User: The most distinctive residue at this site is the serine of a glycine-histidine-serine motif, where carrier proteins typically attach their cofactor. The target is a phosphopantetheine-binding protein from Gammaproteobacteria, possibly a single domain of it, and the design is a 72-residue minibinder.

Target: LTSVVDRSESDQPQNPAEEILFEILNRLFTNMPIKLDSDFFDDLGGHSLLAAVLISNLRVHTEYSHLTIQNLYQARRVGAIAALM

Starting binder: SKKEQLKEIAEDMIEAFKFEMKDLPEAVEEFKNLVYALFDKVPDDVESVEEIQKFFSKVVDVKEKVEKKYNQ

Structure prediction before any mutation:
Amino acid sequence: LTSVVDRSESDQPQNPAEEILFEILNRLFTNMPIKLDSDFFDDLGGHSLLAAVLISNLRVHTEYSHLTIQNLYQARRVGAIAALM
Amino acid sequence: SKKEQLKEIAEDMIEAFKFEMKDLPEAVEEFKNLVYALFDKVPDDVESVEEIQKFFSKVVDVKEKVEKKYNQ
């Protein structure tokens, strides 16, 4: 039986899509804490040029090529972006 | 081709700029026109990292100029 798990798991990737997203975000935002509840814009300092770069990096993986700029601006939070992936 | 990939990124930058400048359609139109003008100067056979970085550096400059012009 597993022990009671700390609910701070929102601070770490839980699946392959989240892992890829965190990898890209760590390259874009060095020395920044990346959390699932981080706002790409307000918390990480993202803007239109970085949004385009993020989408471009995700499109390297064909399974994520459907993600759009509109999706990013509507979802905003890292975990919500990953859920659309 | 790398030029086609750059076009997709440039169009994403324009779309993202539209979301940021929602109430300033004149600024968005100016940014779009300037970005496409920059893109048209990129060689069709572009391959070098240096040429690609040069394009993005110019887009950054244009974005800052348009933002300053429209008091952003």
């Amino acid at each position: 039986l597993t022990s009671v798990v700390d609910r701070s798991e929102s601070d770490q990737p839980q699946n392959p899509a989240e892992e890829i997203l965190f990898e890209i975000l760590n390259r874009l935002f060095t020395n920044m804490p990346i959390k699932l509840d981080s706002d790409f814009f307000d918390d990480l300092g993202g803007h239109s040029l970085l949004a385009a770069v993020l989408i471009s990096n995700l499109r390297v993986h064909t399974e994520y090529s459907h993600l759009t700029i509109q999706n990013l601006y509507q979802a905003r939070r890292v975990g919500a972006i990953a859920a659309l992936m | 081709s790398k030029k086609e990939q750059l076009k997709e990124i440039a169009e994403d930058m324009i779309e993202a700029f539209k979301f940021e400048m929602k109430d300033l359609p004149e600024a968005v139109e100016e940014f779009k026109n300037l970005v496409y003008a920059l893109f048209d100067k990129v060689p069709d056979d572009v391959e070098s990292v240096e040429e690609i970085q040069k394009f993005f550096s110019k887009v950054v400059d244009v974005k800052e100029k348009v933002e300053k012009k429209y008091n952003q």

How do they meet?

Advisor: Every structure and effect on binding here is a computed, presumably reasonable guess, and none is measured. That serine, target S48, hydrogen-bonds with E20 on the binder's first helix. The same helix lies against target L49, A52, I69 and Y73, and its D12 forms a salt bridge with target R59. The binder's third helix also touches L49.

User: In the model, do binder edits E to K at position 8 and F to W at position 17 together tighten or loosen the complex?

Advisor: Neither; predicted binding is about the same, so the starting binder remains the working design. On the first helix, E8 has no steady contact, while K8 brings a like charge near target R59. Either ring at 17 only grazes target S48. Binder E20 loses its contacts with S48, at no evident net cost.

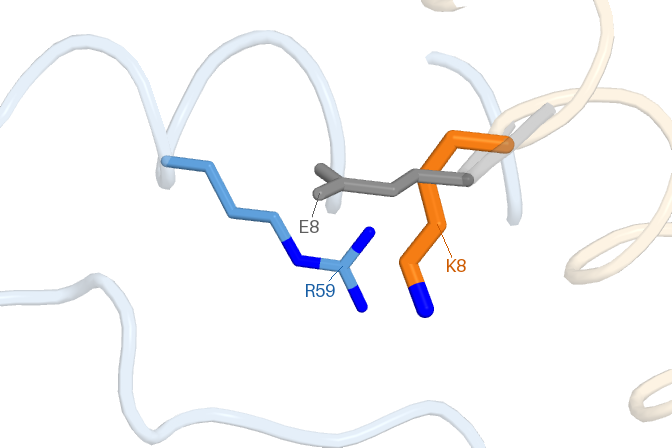
E to K at position 8 near target R59, with the old side chain gray, the new one orange and target residues blue. These views use one predicted model apiece and draw its polar contacts as dashes; the text follows the consensus of the predictions, so the two can differ.

User: After K to V at position 63, does the binder bind more or less avidly?

Advisor: Far less avidly, the prediction suggests, so the edit is dropped. K63, on the third helix, rests against target L49, and with valine the binder has no reliable placement. A short, branched side chain may lack the reach of lysine's hydrocarbon stem.

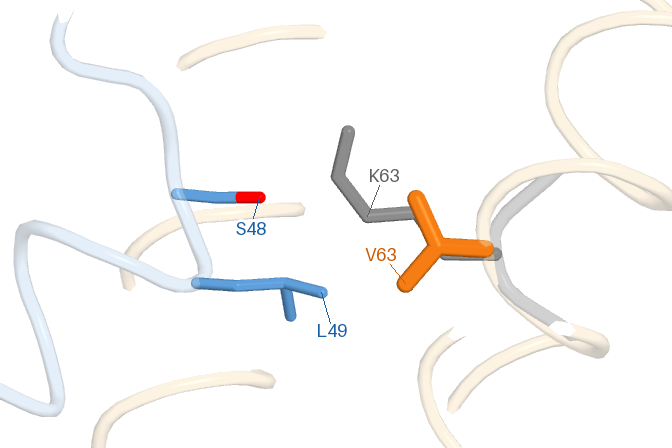
K to V at position 63, overlaid on the earlier pose, with target S48 and L49.

User: How does E to I at position 15 affect the thermodynamic favourability of binding?

Advisor: It goes up greatly in the model, and this mutant becomes the working design. Both side chains contact target I69 from the first helix, but isoleucine presumably suits that nonpolar partner better than a charged group does. Binder I9 gains contact with target A52, and binder F56 with L49. Meanwhile, binder M13 loses A52, and A16 and F19 lose I69.

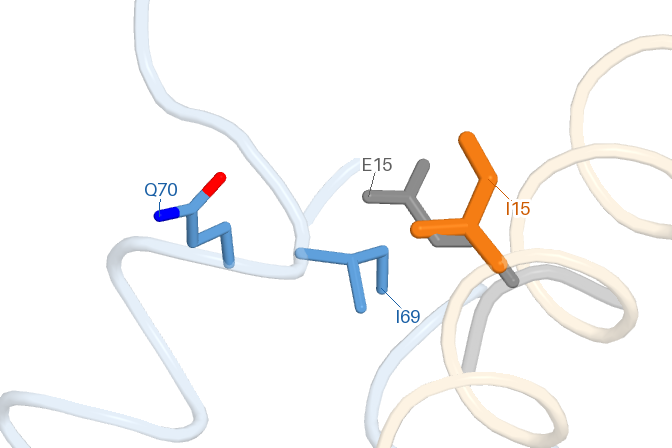
E to I at position 15, with target I69 and Q70.

User: Is the mutant with F to Y at position 19 better, worse or the same for binding?

Advisor: About the same, by prediction, and it is not kept. Either ring on the first helix lies against target Q70 and Y73. Tyrosine adds a hydrogen bond to Q70, which may merely replace bonds to water.

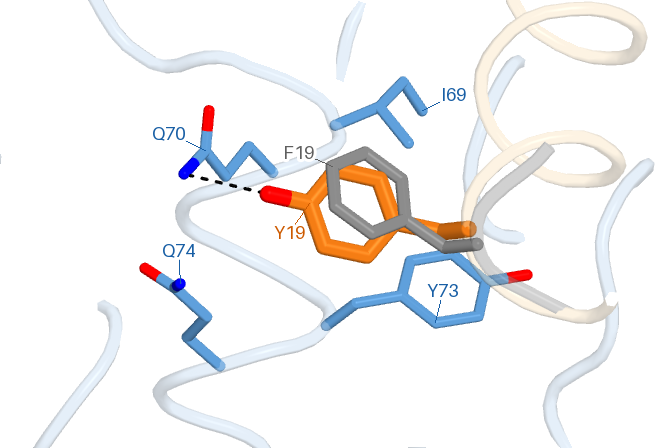
F to Y at position 19, with target I69, Q70, Y73 and Q74.

User: Does I to L at position 9 make a stronger binder than the working design?

Advisor: Yes, it is predicted to be stronger, and the edit is carried forward. This first-helix residue keeps target A52 and trades polar S56 for nonpolar V53, plausibly a better partner for a hydrocarbon. Binder M13 also regains target A52, while binder A16 gains contact with I69 and a backbone hydrogen bond to Y73.

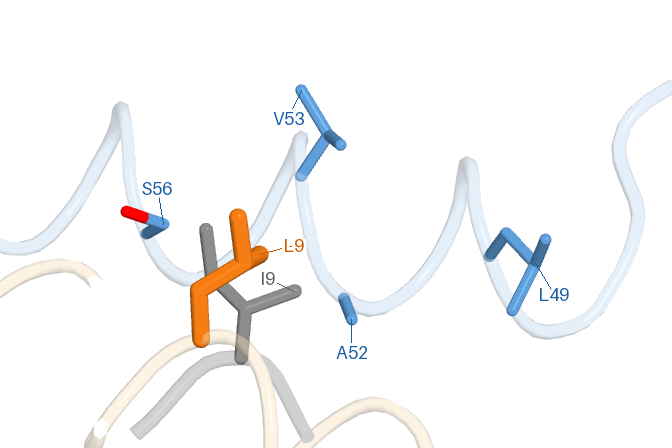
I to L at position 9, with target L49, A52, V53 and S56.

User: Do F to M at position 17 and V to Q at position 59 together tighten or loosen the complex?

Advisor: They loosen the modelled complex greatly, and both are dropped. Position 17 still only brushes target S48. On the third helix, V59 contacts target L49, whereas Q59 finds no steady partner. Binder F56 loses target V53, V60 loses L49, and E20 loses a hydrogen bond to S48. Polar glutamine may disturb the nonpolar patch, but neither edit is tested alone.

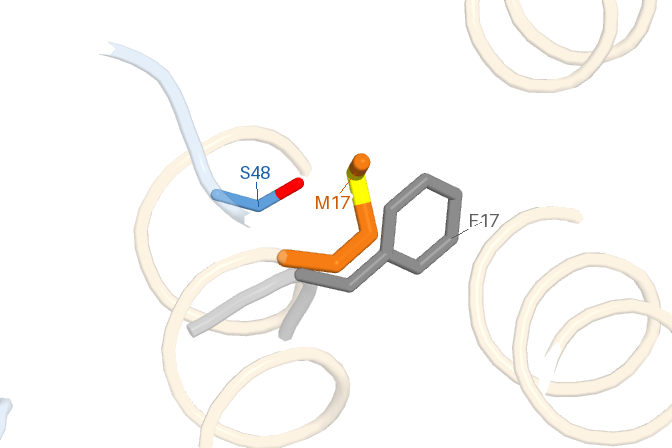
F to M at position 17, with target S48.

User: After D to E at position 12, is binding more or less avid?

Advisor: Far less avid in the prediction, so D12 stays. From the first helix, aspartate fits against target A52 and I69 while pairing with R59. The glutamate mutant has no dependable pose. Since the charge is unchanged, the extra length probably spoils the fit.

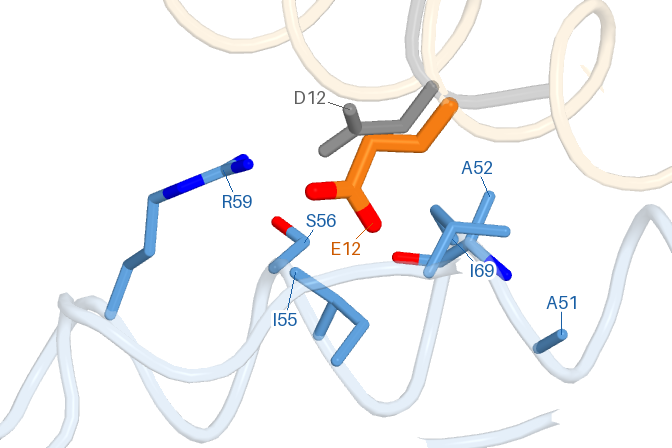
D to E at position 12, overlaid on the earlier pose, with target A52, R59 and I69.

User: What happens to the favourability of binding with M to Q at position 13 and A to N at position 16?

Advisor: Computed favourability falls sharply, and neither is kept. On the first helix, M13 covers target L49 and A52, and A16 nestles against S48, I69 and Y73. The mutant cannot be placed with confidence. Burying polar amides here is likely costly, though the blame cannot be divided.

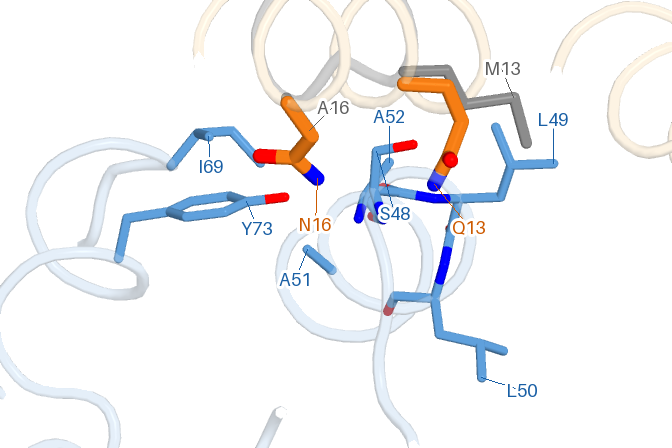
M to Q at position 13 and A to N at position 16, overlaid on the earlier pose, with target S48, L49, A52, I69 and Y73.

User: Is E to D at position 20 better, worse or the same as the working design?

Advisor: Far worse for predicted binding, so E20 stays. Glutamate hydrogen-bonds to both the backbone and side chain of target S48. The shorter aspartate keeps those bonds and adds one to target Y73, so the contacts do not explain the loss.

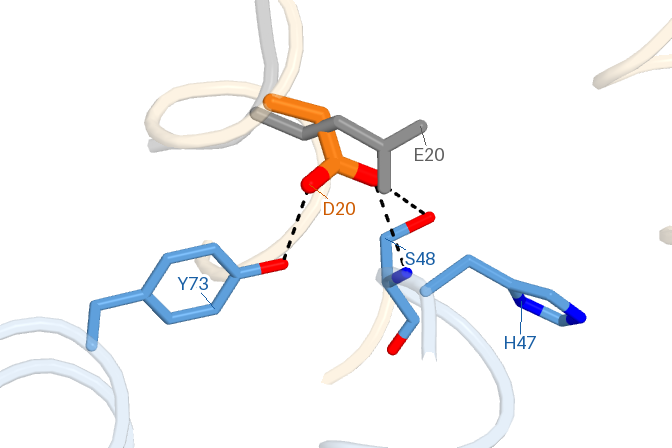
E to D at position 20, with target H47, S48 and Y73.

User: With L9 now in place, does F to Y at position 19 give a stronger binder?

Advisor: No, it is roughly equivalent in the model, and F19 stays. Both rings touch target I69, Q70 and Y73. The hydroxyl again adds a hydrogen bond to Q70 without any clear benefit.

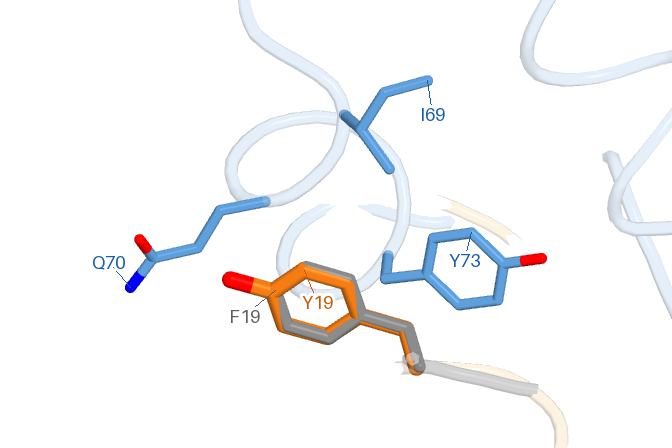
F to Y at position 19, with target I69, Q70 and Y73.

User: Do F to I at position 56 and V to E at position 59 tighten or loosen the complex?

Advisor: They loosen the predicted complex markedly and are discarded. On the third helix, F56 spans target L49 and V53, while I56 reaches only L49, and E59 loses valine's hold on L49. Binder V49 picks up target V53, but binder A16 and E20 lose hydrogen bonds to Y73 and S48, respectively. Like the mutant containing Q59, this hints that position 59 should be nonpolar, without isolating it.

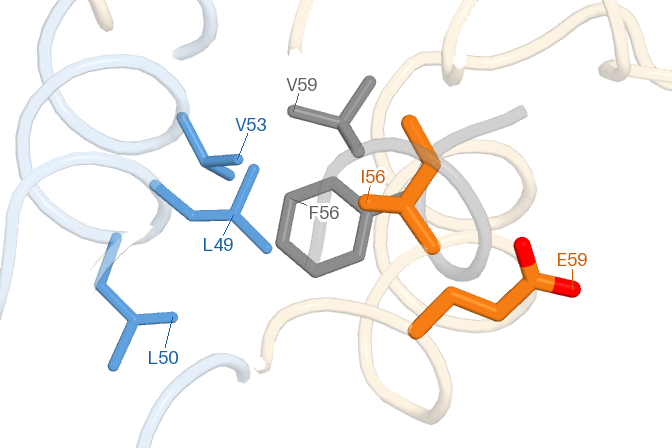
F to I at position 56 and V to E at position 59, with target L49, L50 and V53.

User: After F to Y at position 56 and V to A at position 60, does the binder bind more or less avidly?

Advisor: More avidly, the model suggests, and both edits join the working design. Y56 keeps an aromatic ring against target L49 and V53. A turn along the helix, V60 rests on L49, whereas A60 hardly reaches it. These contacts do not explain the gain, and neither edit can be credited alone.

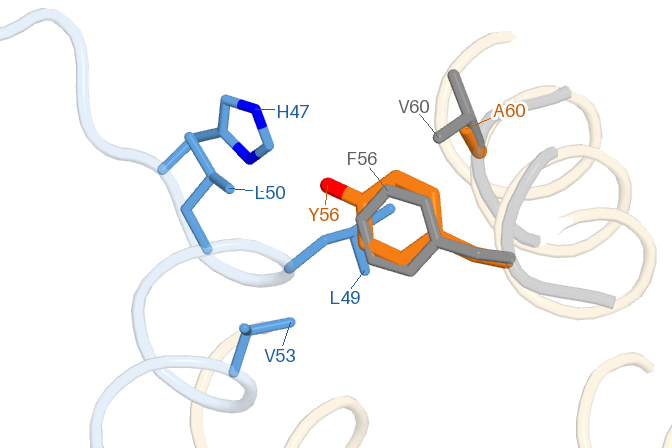
F to Y at position 56 and V to A at position 60, with target H47, L49, L50 and V53.

User: How is the favourability of binding affected by A to E at position 16?

Advisor: It is predicted to drop steeply, so A16 stays. Alanine sits against target S48, I69 and Y73, close enough for its backbone to hydrogen-bond with Y73. With glutamate, no trustworthy pose emerges. As the mutant containing N16 also suggests, this spot may not accept a larger, polar group.

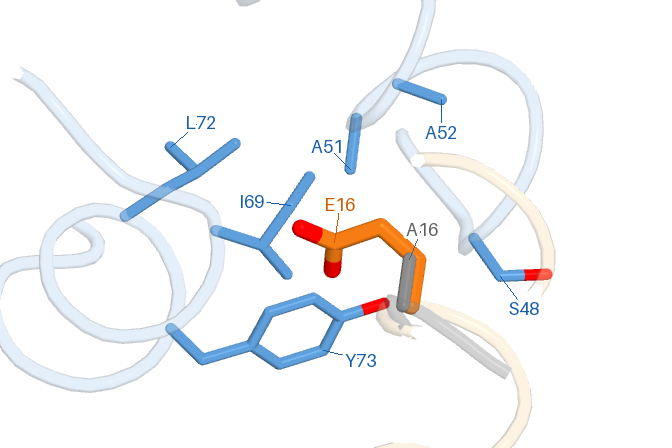
A to E at position 16, overlaid on the earlier pose, with target S48, A52, I69 and Y73.

User: Is the mutant with I to M at position 15 and K to W at position 63 better, worse or the same?

Advisor: Far worse, as computed, and it is set aside. The binder adopts a different pose. Position 15 leaves target I69 and only skims S56, while W63 contacts target A52 as well as lysine's partner L49. Either the bulky ring or the loss of isoleucine could drive the shift.

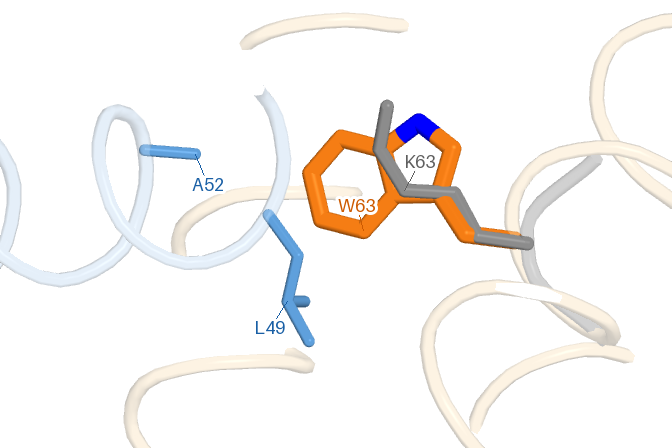
K to W at position 63, with the old binder overlaid on the new pose, beside target L49 and A52.

User: Does E to K at position 20 make a stronger binder?

Advisor: No, it is expected to be far weaker and is dropped. Glutamate accepts hydrogen bonds from target S48, whereas the lysine mutant has no settled placement. S48 begins a helix, where free backbone NH groups tend to favour negative charge, so lysine is probably a poor match.

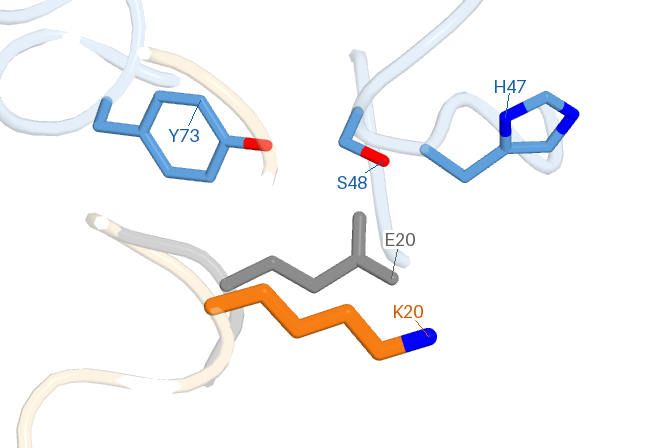
E to K at position 20, overlaid on the earlier pose, with target H47, S48 and Y73.

User: Does E to L at position 20 tighten or loosen the complex?

Advisor: It loosens the modelled complex greatly, so E20 remains. The mutant's pose is uncertain. Leucine's side chain cannot replace glutamate's hydrogen bonds to target S48, and nonpolar bulk apparently does not compensate.

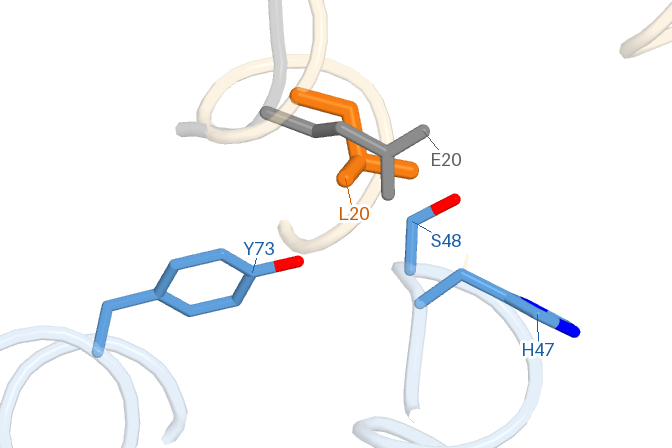
E to L at position 20, overlaid on the earlier pose, with target H47, S48 and Y73.

User: After K to S at position 63, is binding more or less avid?

Advisor: Much less avid, by prediction, and K63 stays. Lysine leans on target L49, while serine only grazes S48 and L49. Binder E20 also loses a hydrogen bond to S48. As with valine, the side chain seems too short.

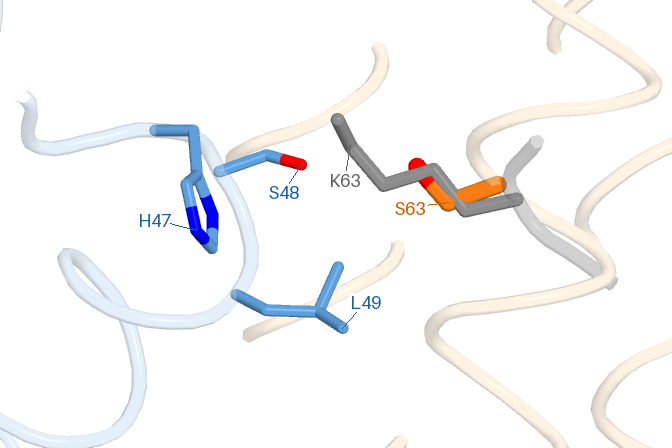
K to S at position 63, with target H47, S48 and L49.

User: How does D to W at position 12 affect the favourability of binding?

Advisor: It falls a long way in the model, and the edit is rejected. Aspartate touches target A52 and I69 and pairs with R59, whereas the tryptophan mutant cannot be reliably positioned. Tryptophan removes the charge and, like glutamate, is probably too large here.

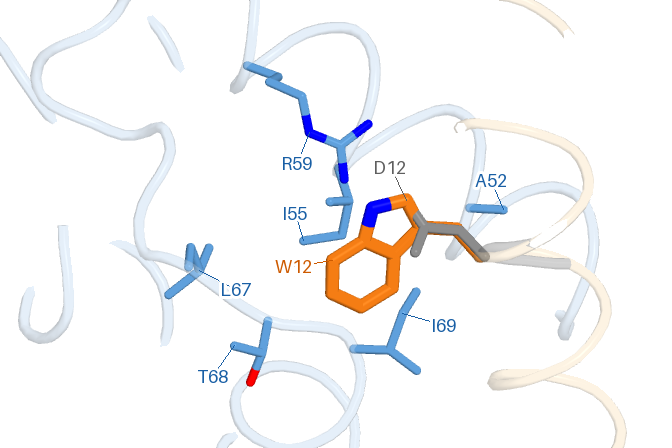
D to W at position 12, overlaid on the earlier pose, with target A52, I55, R59 and I69.

User: Which design is best overall?

Advisor: The one combining I to L at position 9, E to I at position 15, F to Y at position 56 and V to A at position 60. It is predicted to bind far better than the starting binder, with a confidently modelled interface.

Final binder: SKKEQLKELAEDMIIAFKFEMKDLPEAVEEFKNLVYALFDKVPDDVESVEEIQKFYSKVADVKEKVEKKYNQ

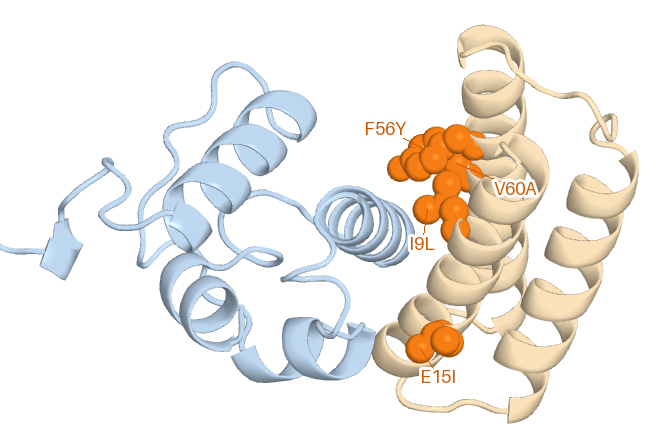
The whole final complex, with the target pale blue, the binder pale orange and the side chains that differ from the start as orange spheres.

User: What does this target want from a binder?

Advisor: On the binder's first helix, the predictions favour nonpolar side chains: leucine at 9 against target A52 and V53, and isoleucine at 15 against I69. Methionine at 13 covers L49 and A52, though it is never changed alone. Position 16 suits a small alanine, and 19 takes phenylalanine or tyrosine about equally. The preferred acids are specific, with aspartate at 12 for target R59 and glutamate at 20 for target S48.

On the third helix, the predictions favour covering target L49 with an aromatic ring at 56, nonpolar valine at 59 and lysine's long stem at 63. Tyrosine at 56 does well alongside alanine at 60, though all the evidence for 56, 59 and 60 comes from paired edits.

The predictions argue against enlarging 12 or 16, shortening 63, removing or resizing either acid, and probably placing polar groups at 13 or 59. An extra hydrogen bond is not in itself a sign of better predicted binding.